# Fitting an antibody to a winged helix-turn-helix protein

The target, a bacterial winged helix-turn-helix domain-containing protein: MLTVKIGENAGLVWNALQGGALSTKALKKATKLKEADLNLALGWLAREDKIGFEVTDAETLVSLK

The starting antibody Fv: VH: EVQLVQSGAEVKKPGASVKVSCKASGYTSTSQPTHWVRQAPGQGLEWIGYIFAGNGLTTYARKFQGRVTMTADTSTSTVYMELSSLRSEDTAVYYCARPSVRIPLALAYWGQGTLVTVSS VL: DVQVTQSPSSLSASVGDRVTITCRSSQSVRNIKGTNYLSWYLHKPGKAPQLLIYEASNRASGVPDRFSGSGSGTDFTLTISSLQPEDFATYYCQQSRISPWTFGQGTKVEIK

Predicted starting complex, target first:
């Protein structure tokens, strides 16, 4: 079930962010998610208003709200 | 309450590796991370990273990336921290620590510490 | 990395004195909801660190009322209202908002 998988992947991203803000590259490495799965998980957390983003030319930083 | 019991002191030569264990008792949860923090002689506390034992997710401070590996054995409620390519400046007391469930971003429970001495 | 700087590095005080230790982070440790991810620890030689204060101002379980924390954003204070003999220790502040977690360099409190 895709929704269950997205929710589970969102949990992994949430856990990785417990140590503070991370770039999307660092999140991909920490969670071992493929980029598509990571982006869906980020969308899930953003929709729940649980994360924020800081975008620069070099990277996107993700942090817990 | 949670108790964390660590493995005993180690003496290592430069270039070697050390693996420190941290066994949780009284309460086990794979949904809470185990952190590692060290203190070199005469220095302050330094965060190394953490592991979630349930799924093996790890996050390491950039300084230790490439030299540290954390693993878990959920059947024994034990996590491990391995530090490779040891140098004399890695001489320190190494602590495992865990948050409480209600306070996830502070370290409420600490192991007794493991002295690792790196000398030539 | 977020630098966390304590002041003073050490102090000597008498039993009964009011002691104040400050902590400054190079970046705000306050999240969008207003929570300050700043903790204080007590560390005695030969012992594991002990959590005193979490989220800037909340006492951890079993911590005496004489310990209090205050501050927001980048500037924080630990206060010991009436120093006791068992309060001889090194105190650390620590931020957990931004990876990696970082500790202040410590403040050694000596009892006269």
């Amino acid at each position: 079930m895709l929704t269950v998988k997205i929710g589970e992947n969102a949990g992994l991203v949430w856990n990785a962010l417990q140590g503070g803000a991370l770039s999307t590259k660092a999140l991909k490495k920490a969670t071992k998610l493929k980029e598509a799965d990571l982006n869906l998980a980020l969308g899930w957390l953003a929709r729940e208003d649980k994360i924020g983003f800081e975008v620069t030319d070099a990277e996107t930083l993700v942090s817990l709200k | 309450e949670v108790q964390l019991v660590q493995s005993g002191a180690e003496v290592k030569k430069p270039g070697a590796s050390v693996k420190v264990s941290c066994k949780a008792s009284g309460y086990t949860s794979t949904s809470q991370p185990t952190h590692w923090v060290r203190q070199a002689p005469g220095q302050g506390l330094e965060w190394i990273g953490y592991i979630f034992a349930g799924n093996g997710l790890t996050t390491y401070a950039r300084k230790f990336q490439g030299r540290v590996t954390m693993t878990a054995d959920t059947s024994t409620s034990t996590v491990y921290m391995e530090l490779s390519s040891l140098r004399s400046e890695d001489t320190a007391v190494y602590y495992c620590a865990r948050p409480s469930v209600r306070i996830p971003l502070a370290l409420a429970y600490w192991g007794q510490g493991t002295l690792v001495t790196v000398s030539s | 990395d977020v630098q966390v700087t304590q002041s003073p590095s050490s102090l000597s005080a008498s039993v009964g004195d009011r002691v104040t230790i400050t902590c400054r982070s190079s970046q705000s440790v306050r999240n969008i909801k207003g929570t300050n991810y700043l903790s204080w620890y007590l560390h005695k030689p030969g012992k594991a660190p002990q959590l005193l204060i979490y989220e800037a101002s909340n006492r951890a379980s079993g911590v005496p009322d004489r310990f209090s924390g205050s501050g927001s954003g980048t500037d924080f204070t630990l206060t010991i209202s009436s120093l006791q003999p068992e309060d001889f220790a090194t105190y650390y502040c620590q931020q957990s908002r931004i990876s990696p977690w970082t500790f202040g360099q410590g403040t050694k409190v000596e009892i006269k």

The site includes helical target residues between L12 and T31, a loop at G20, A21 and L22, and a strand surface around G52, E54 and S63. Numbering is sequential along each chain, and antibody residues are marked heavy or light. Every structure and binding outcome here is a prediction, with no measurement behind it.

## Heavy CDR2 and the light loops

Problem: The starting design has no reliable pose, so its contacts are unknown. What does heavy F52->I + heavy L57->I do?

Solution: The pair ranks lower. The pose stays uncertain and offers no explanation.

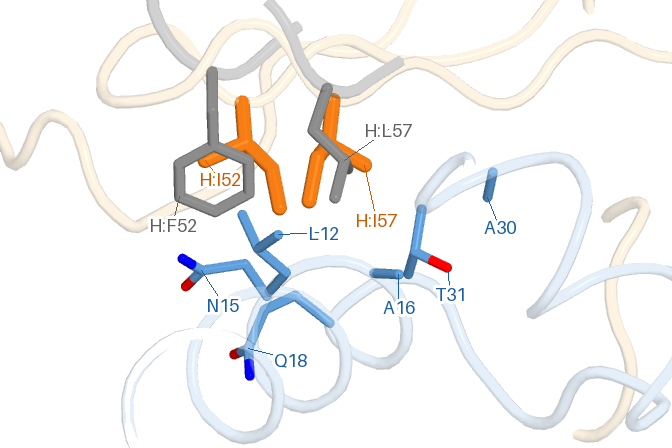
Heavy F52->I + heavy L57->I, with old side chains gray, new ones orange, and target residues including L12, N15 and A16 blue. Each close-up shows one of several predicted models, with close polar atoms joined by dashes; the discussion ignores those that don't recur across predictions.

Problem: Still without known contacts, how does light S99->V fare?

Solution: It is predicted to be deleterious, again with no dependable pose to interpret.

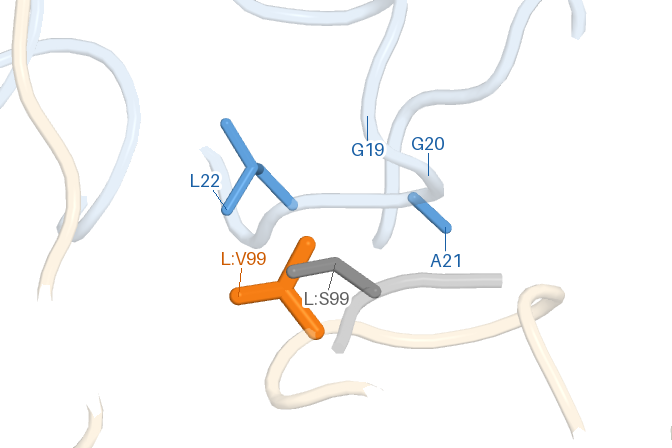
Light S99->V beside target G19 through L22.

Problem: What about heavy T28->I + light I32->L + light S99->V, from the same unplaced start?

Solution: This ranks higher and becomes the running best. A pose emerges: light V99 rests against target G20 and L22 and makes a backbone hydrogen bond with A21, while light L32 meets target G52. Heavy I28 has no stable contact. Since the valine alone ranked lower, at least one companion swap seems necessary.

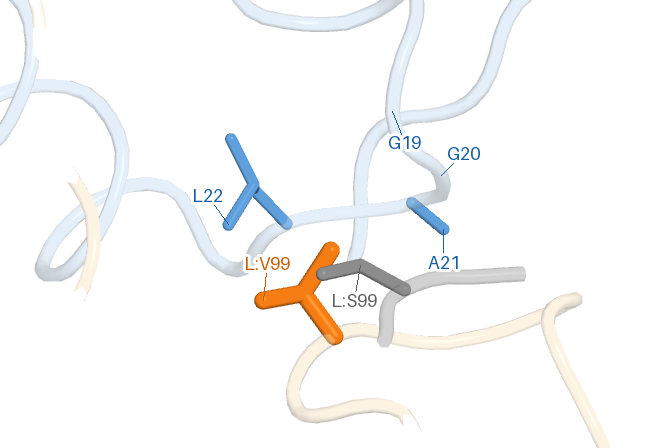
Light S99->V with target G20, A21 and L22.

## Along the target helices

Problem: Heavy F52 lies against target N15, A16 and Q18. What happens with heavy F52->I?

Solution: The design ranks far lower and loses its clear pose. A branched side chain probably cannot replace the ring's broad face against the helix.

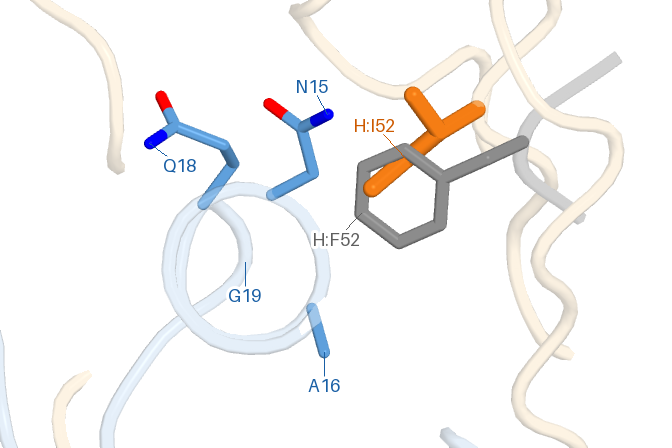
Heavy F52->I near target N15, A16 and Q18.

Problem: Heavy S31 grazes target N15 and Q18, heavy L57 touches L12 and A16, and light V99 holds the target loop. How does heavy S31->G + heavy L57->H + light V99->D compare?

Solution: It is a much poorer predicted binder, with no reliable pose. Polar groups at two nonpolar contacts may be costly, though no swap is isolated.

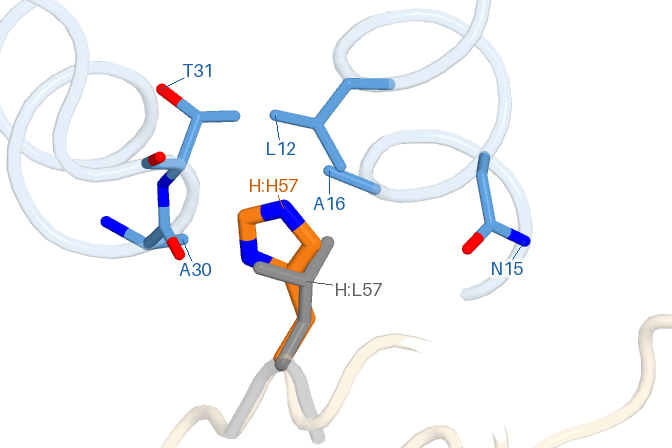
Heavy L57->H, laid onto the earlier pose near target L12, A16 and A30.

Problem: What does heavy F52->L do where the ring covers target N15, A16 and Q18?

Solution: The swap is predicted to be strongly deleterious, and the pose becomes uncertain. Leucine is also hydrophobic, so shape seems to matter here.

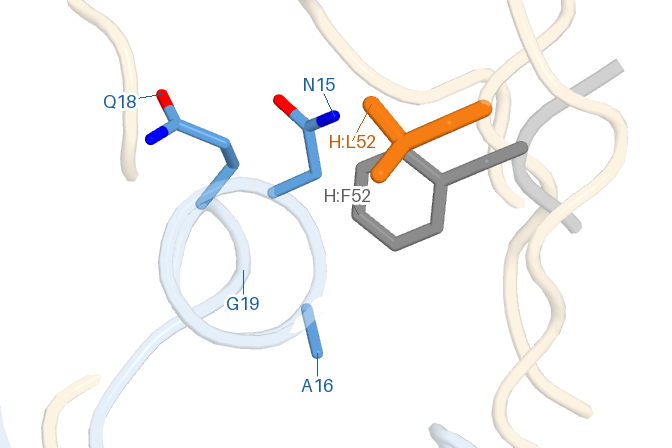
Heavy F52->L beside target N15, A16 and Q18.

Problem: Heavy L57 touches target L12 and A16, while light Y37 has no steady partner. What follows from heavy L57->I + light Y37->Q?

Solution: The pair is predicted to be beneficial, and both swaps carry forward. Heavy I57 keeps those contacts and adds target A30, and light L32 gains target S63. Isoleucine's earlier branch may fit better between the helices, although light Q37, still without steady contact, could help indirectly.

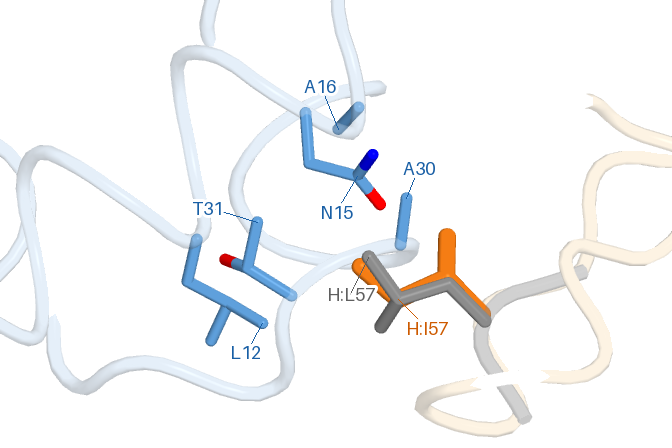
Heavy L57->I among target L12, A16 and A30.

Problem: In this new running best, heavy F52 contacts target N15 and Q18. How does heavy F52->I fare here?

Solution: It ranks lower. Isoleucine reaches only target N15, and light L32 loses S63. Heavy Y50 gains a hydrogen bond to the target's A16 backbone and light W101 meets G19, apparently too little to replace the ring.

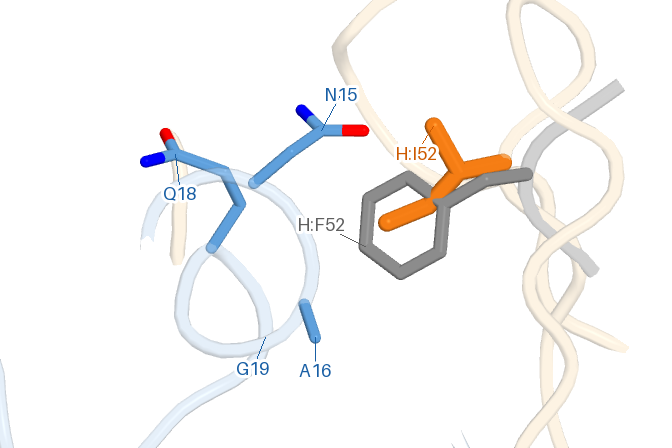
Heavy F52->I facing target N15 and Q18.

## Across the target loop and strands

Problem: Light K33 lies along target K65, and light V99 against G20, A21 and L22. What comes of light K33->R + light V99->F?

Solution: The design ranks far lower and has no trustworthy pose. Phenylalanine may crowd the loop, but this round cannot separate the swaps.

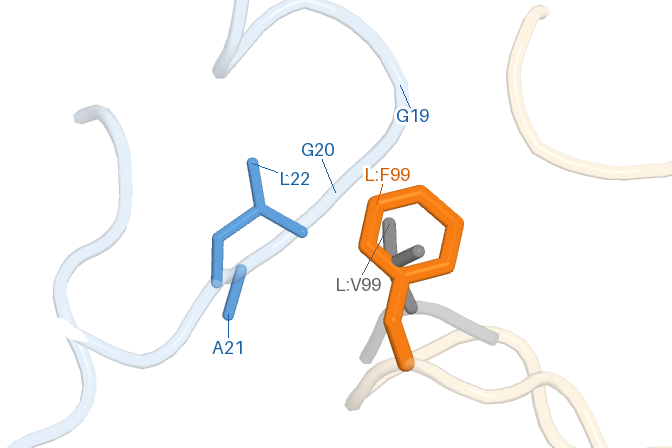
Light V99->F at target G19 through L22.

Problem: Heavy F52 touches target N15 and Q18, light L32 covers G52 and S63, and light S96 brushes G19 and G20. What about heavy F52->Y + light L32->K + light S96->E?

Solution: Together they are predicted to be strongly deleterious. No clear pose remains, perhaps because the new charges would be partly buried.

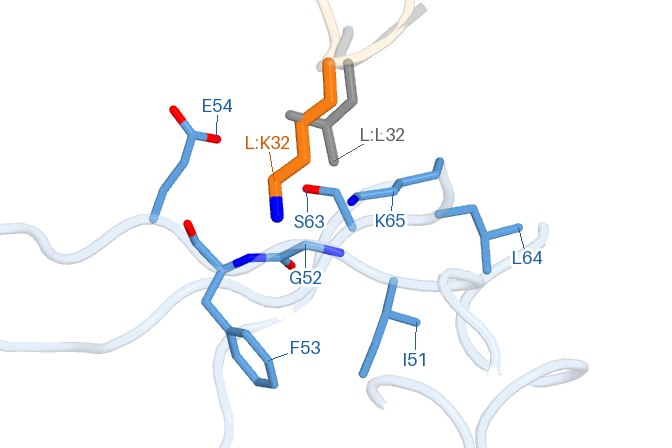
Light L32->K, laid onto the earlier pose near target G52, E54 and S63.

Problem: Heavy I57 meets target L12, A16 and A30, light L32 meets G52 and S63, and light R30 has no steady contact. How does heavy I57->L + light R30->Q + light L32->I do?

Solution: This is a far poorer predicted binder, without a settled pose. Two swaps restore starting residues, suggesting that branching matters, though the lost arginine may also contribute.

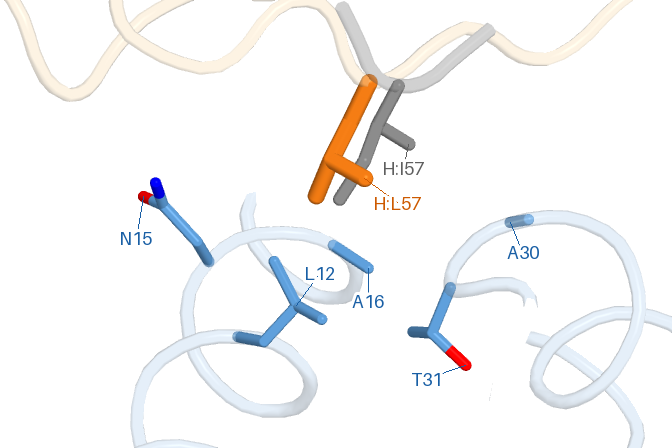
Heavy I57->L near target L12, A16 and A30.

Problem: Light R97 forms a salt bridge with target E54 and hydrogen bonds with S63 and the A21 backbone. Heavy F52 and heavy I57 sit on the helices. What does heavy F52->Y + heavy I57->M + light R97->H do?

Solution: It ranks much lower. Both heavy positions keep their partners, and the tyrosine adds a hydrogen bond to the target's N15 backbone. Light H97, however, retains only the A21 bond, and light L32 loses target S63. The missing salt bridge is a likely cause, since histidine is shorter and mostly uncharged.

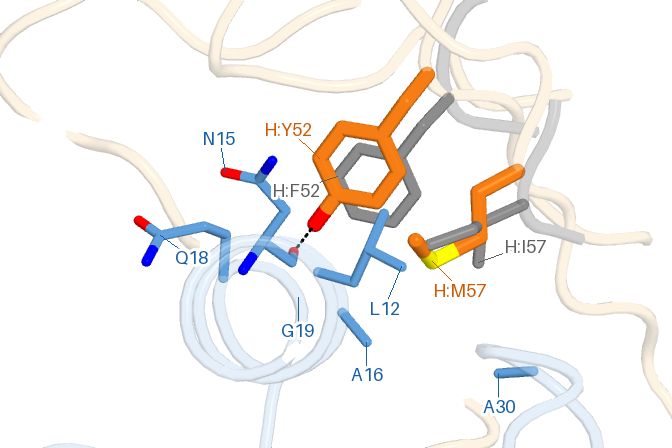
Heavy F52->Y + heavy I57->M with target L12, N15, Q18 and A30.

Problem: Light V99 touches target G20 and L22 and pairs with the A21 backbone. What is the effect of light V99->H?

Solution: The swap is predicted to be highly deleterious. Histidine keeps G20 and L22 but trades the A21 bond for one to the target's G19 backbone. Heavy Y50 gains hydrogen bonds, while heavy I57, heavy L105 and light L32 lose contacts, suggesting that the larger side chain shifts the whole antibody.

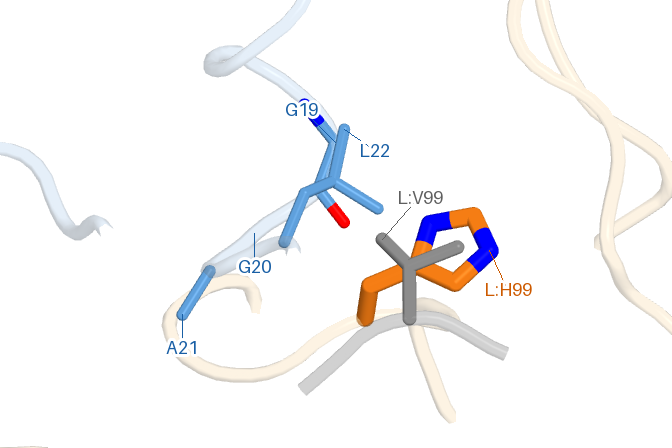
Light V99->H beside target G19 through L22.

## The CDR3 loops and their neighbours

Problem: Light S96 only skims target G19 and G20. What does light S96->G change?

Solution: It gives a better predicted binder and joins the running best. Glycine skims the same residues, while heavy S31 gains a backbone hydrogen bond to target N15. Extra room or flexibility may let the interface settle.

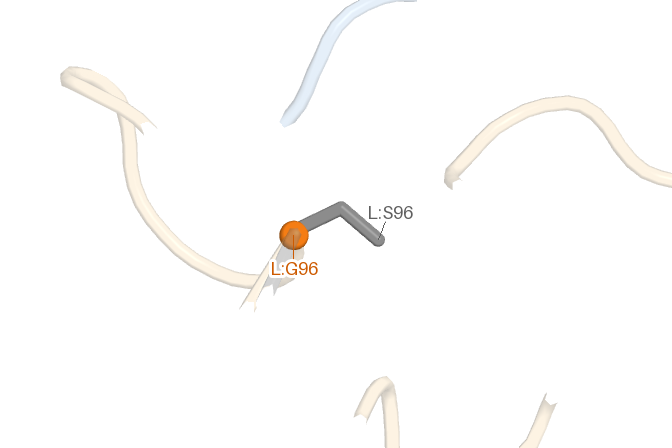
Light S96->G, with no target residue close enough to draw.

Problem: Heavy T59 grazes target A30, heavy L105 rests on G19, and light K33 on K65. How does heavy T59->H + heavy L105->T + light K33->R compare?

Solution: It ranks far lower. Light R33 keeps target K65 and heavy H59 brushes L22 and A26, but heavy T105 has no steady contact. Heavy S31 also loses its N15 bond, and heavy I57 loses A30. Poorer packing on the helices is a plausible cause.

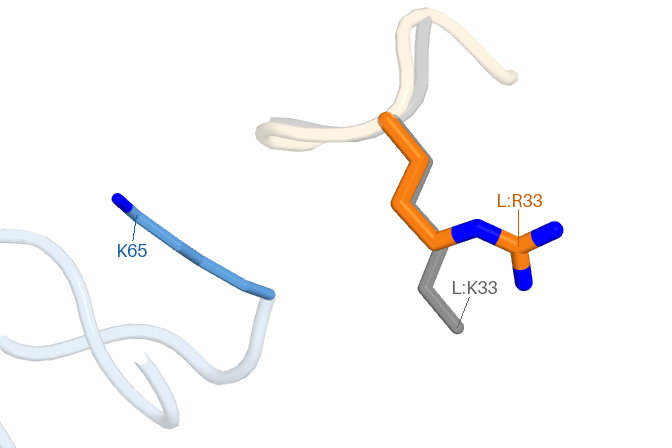
Light K33->R next to target K65.

Problem: Heavy S31 bonds to target N15, heavy F52 covers N15, A16 and Q18, and light R97 engages A21 and E54. What about heavy S31->G + heavy F52->N + light R97->E?

Solution: The result is a much poorer predicted binder with no reliable pose. Glutamate probably repels target E54, and removing the ring may add to the cost.

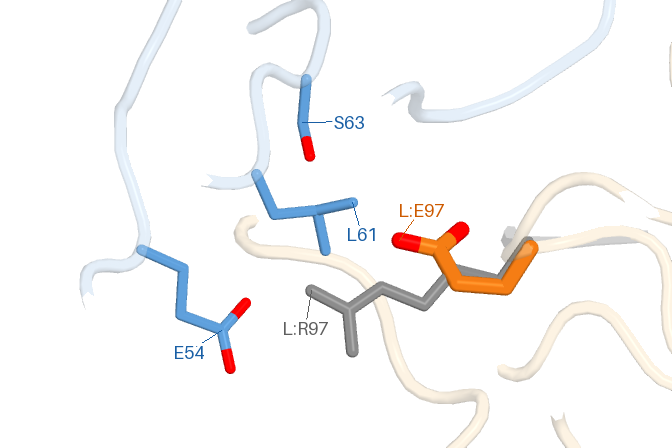
Light R97->E, laid onto the earlier pose near target E54, L61 and S63.

Problem: With heavy F52 on target N15, A16 and Q18, and light V99 on the loop, how does heavy F52->L + light V99->I fare?

Solution: The pair is predicted to be strongly deleterious. Light I99 keeps the loop contacts and adds target G19, but heavy L52 misses A16, and heavy S31 and heavy N55 lose their N15 bonds. Despite new contacts from heavy Y50 and heavy Q65, the hold on the helix looks disrupted, consistent with earlier ring removals.

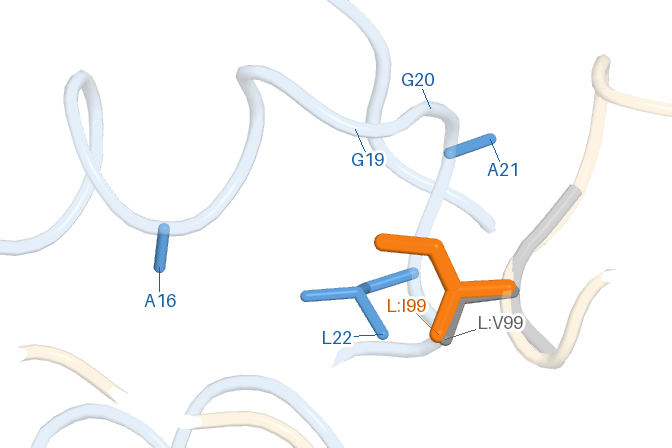
Light V99->I near target G19, G20 and L22.

Problem: What does light V99->S do where valine meets target G20, A21 and L22?

Solution: It ranks far lower. Serine keeps target A21 and L22 but loses G20. Heavy S31 and heavy N55 lose their N15 bonds and heavy F52 loses A16, although heavy Y50 and light W101 gain contacts. Valine's bulk seems to seat the loop, but only in a suitable background, since it ranked below serine in the starting design.

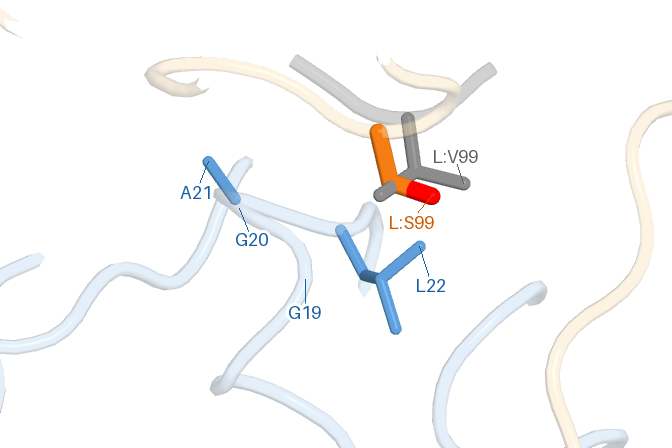
Light V99->S beside target G20, A21 and L22.

## The whole interface

The overall best design is a far better predicted binder than the start. It carries heavy T28->I + heavy L57->I + light I32->L + light Y37->Q + light S96->G + light S99->V.

Its sequence: VH: EVQLVQSGAEVKKPGASVKVSCKASGYISTSQPTHWVRQAPGQGLEWIGYIFAGNGITTYARKFQGRVTMTADTSTSTVYMELSSLRSEDTAVYYCARPSVRIPLALAYWGQGTLVTVSS VL: DVQVTQSPSSLSASVGDRVTITCRSSQSVRNLKGTNQLSWYLHKPGKAPQLLIYEASNRASGVPDRFSGSGSGTDFTLTISSLQPEDFATYYCQQGRIVPWTFGQGTKVEIK

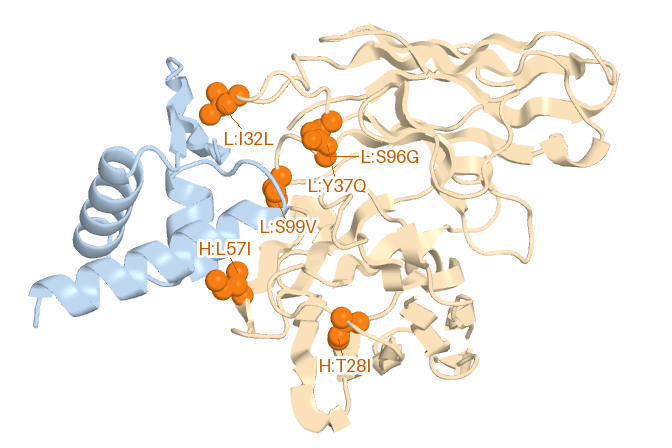
The final complex, with the target pale blue, the antibody pale orange and changed side chains as orange spheres.

On the target helices, the predictions favor a flat phenylalanine at heavy 52, isoleucine at heavy 57 and leucine at heavy 105, with heavy S31 and heavy N55 hydrogen bonding to target N15. At the loop, they favor a compact valine at light 99, its backbone paired with target A21, and glycine at light 96. On the strands, they favor leucine at light 32 and a long, positive arginine at light 97 opposite target E54. Single swaps support the choices at heavy 52, light 96 and light 99, while the rest are inferred from combined swaps or modelled contacts.

The predictions argue against removing the heavy 52 ring, putting bulky or polar residues at light 99, or giving up the charge at light 97. Extra hydrogen bonds elsewhere do not appear to repay those losses.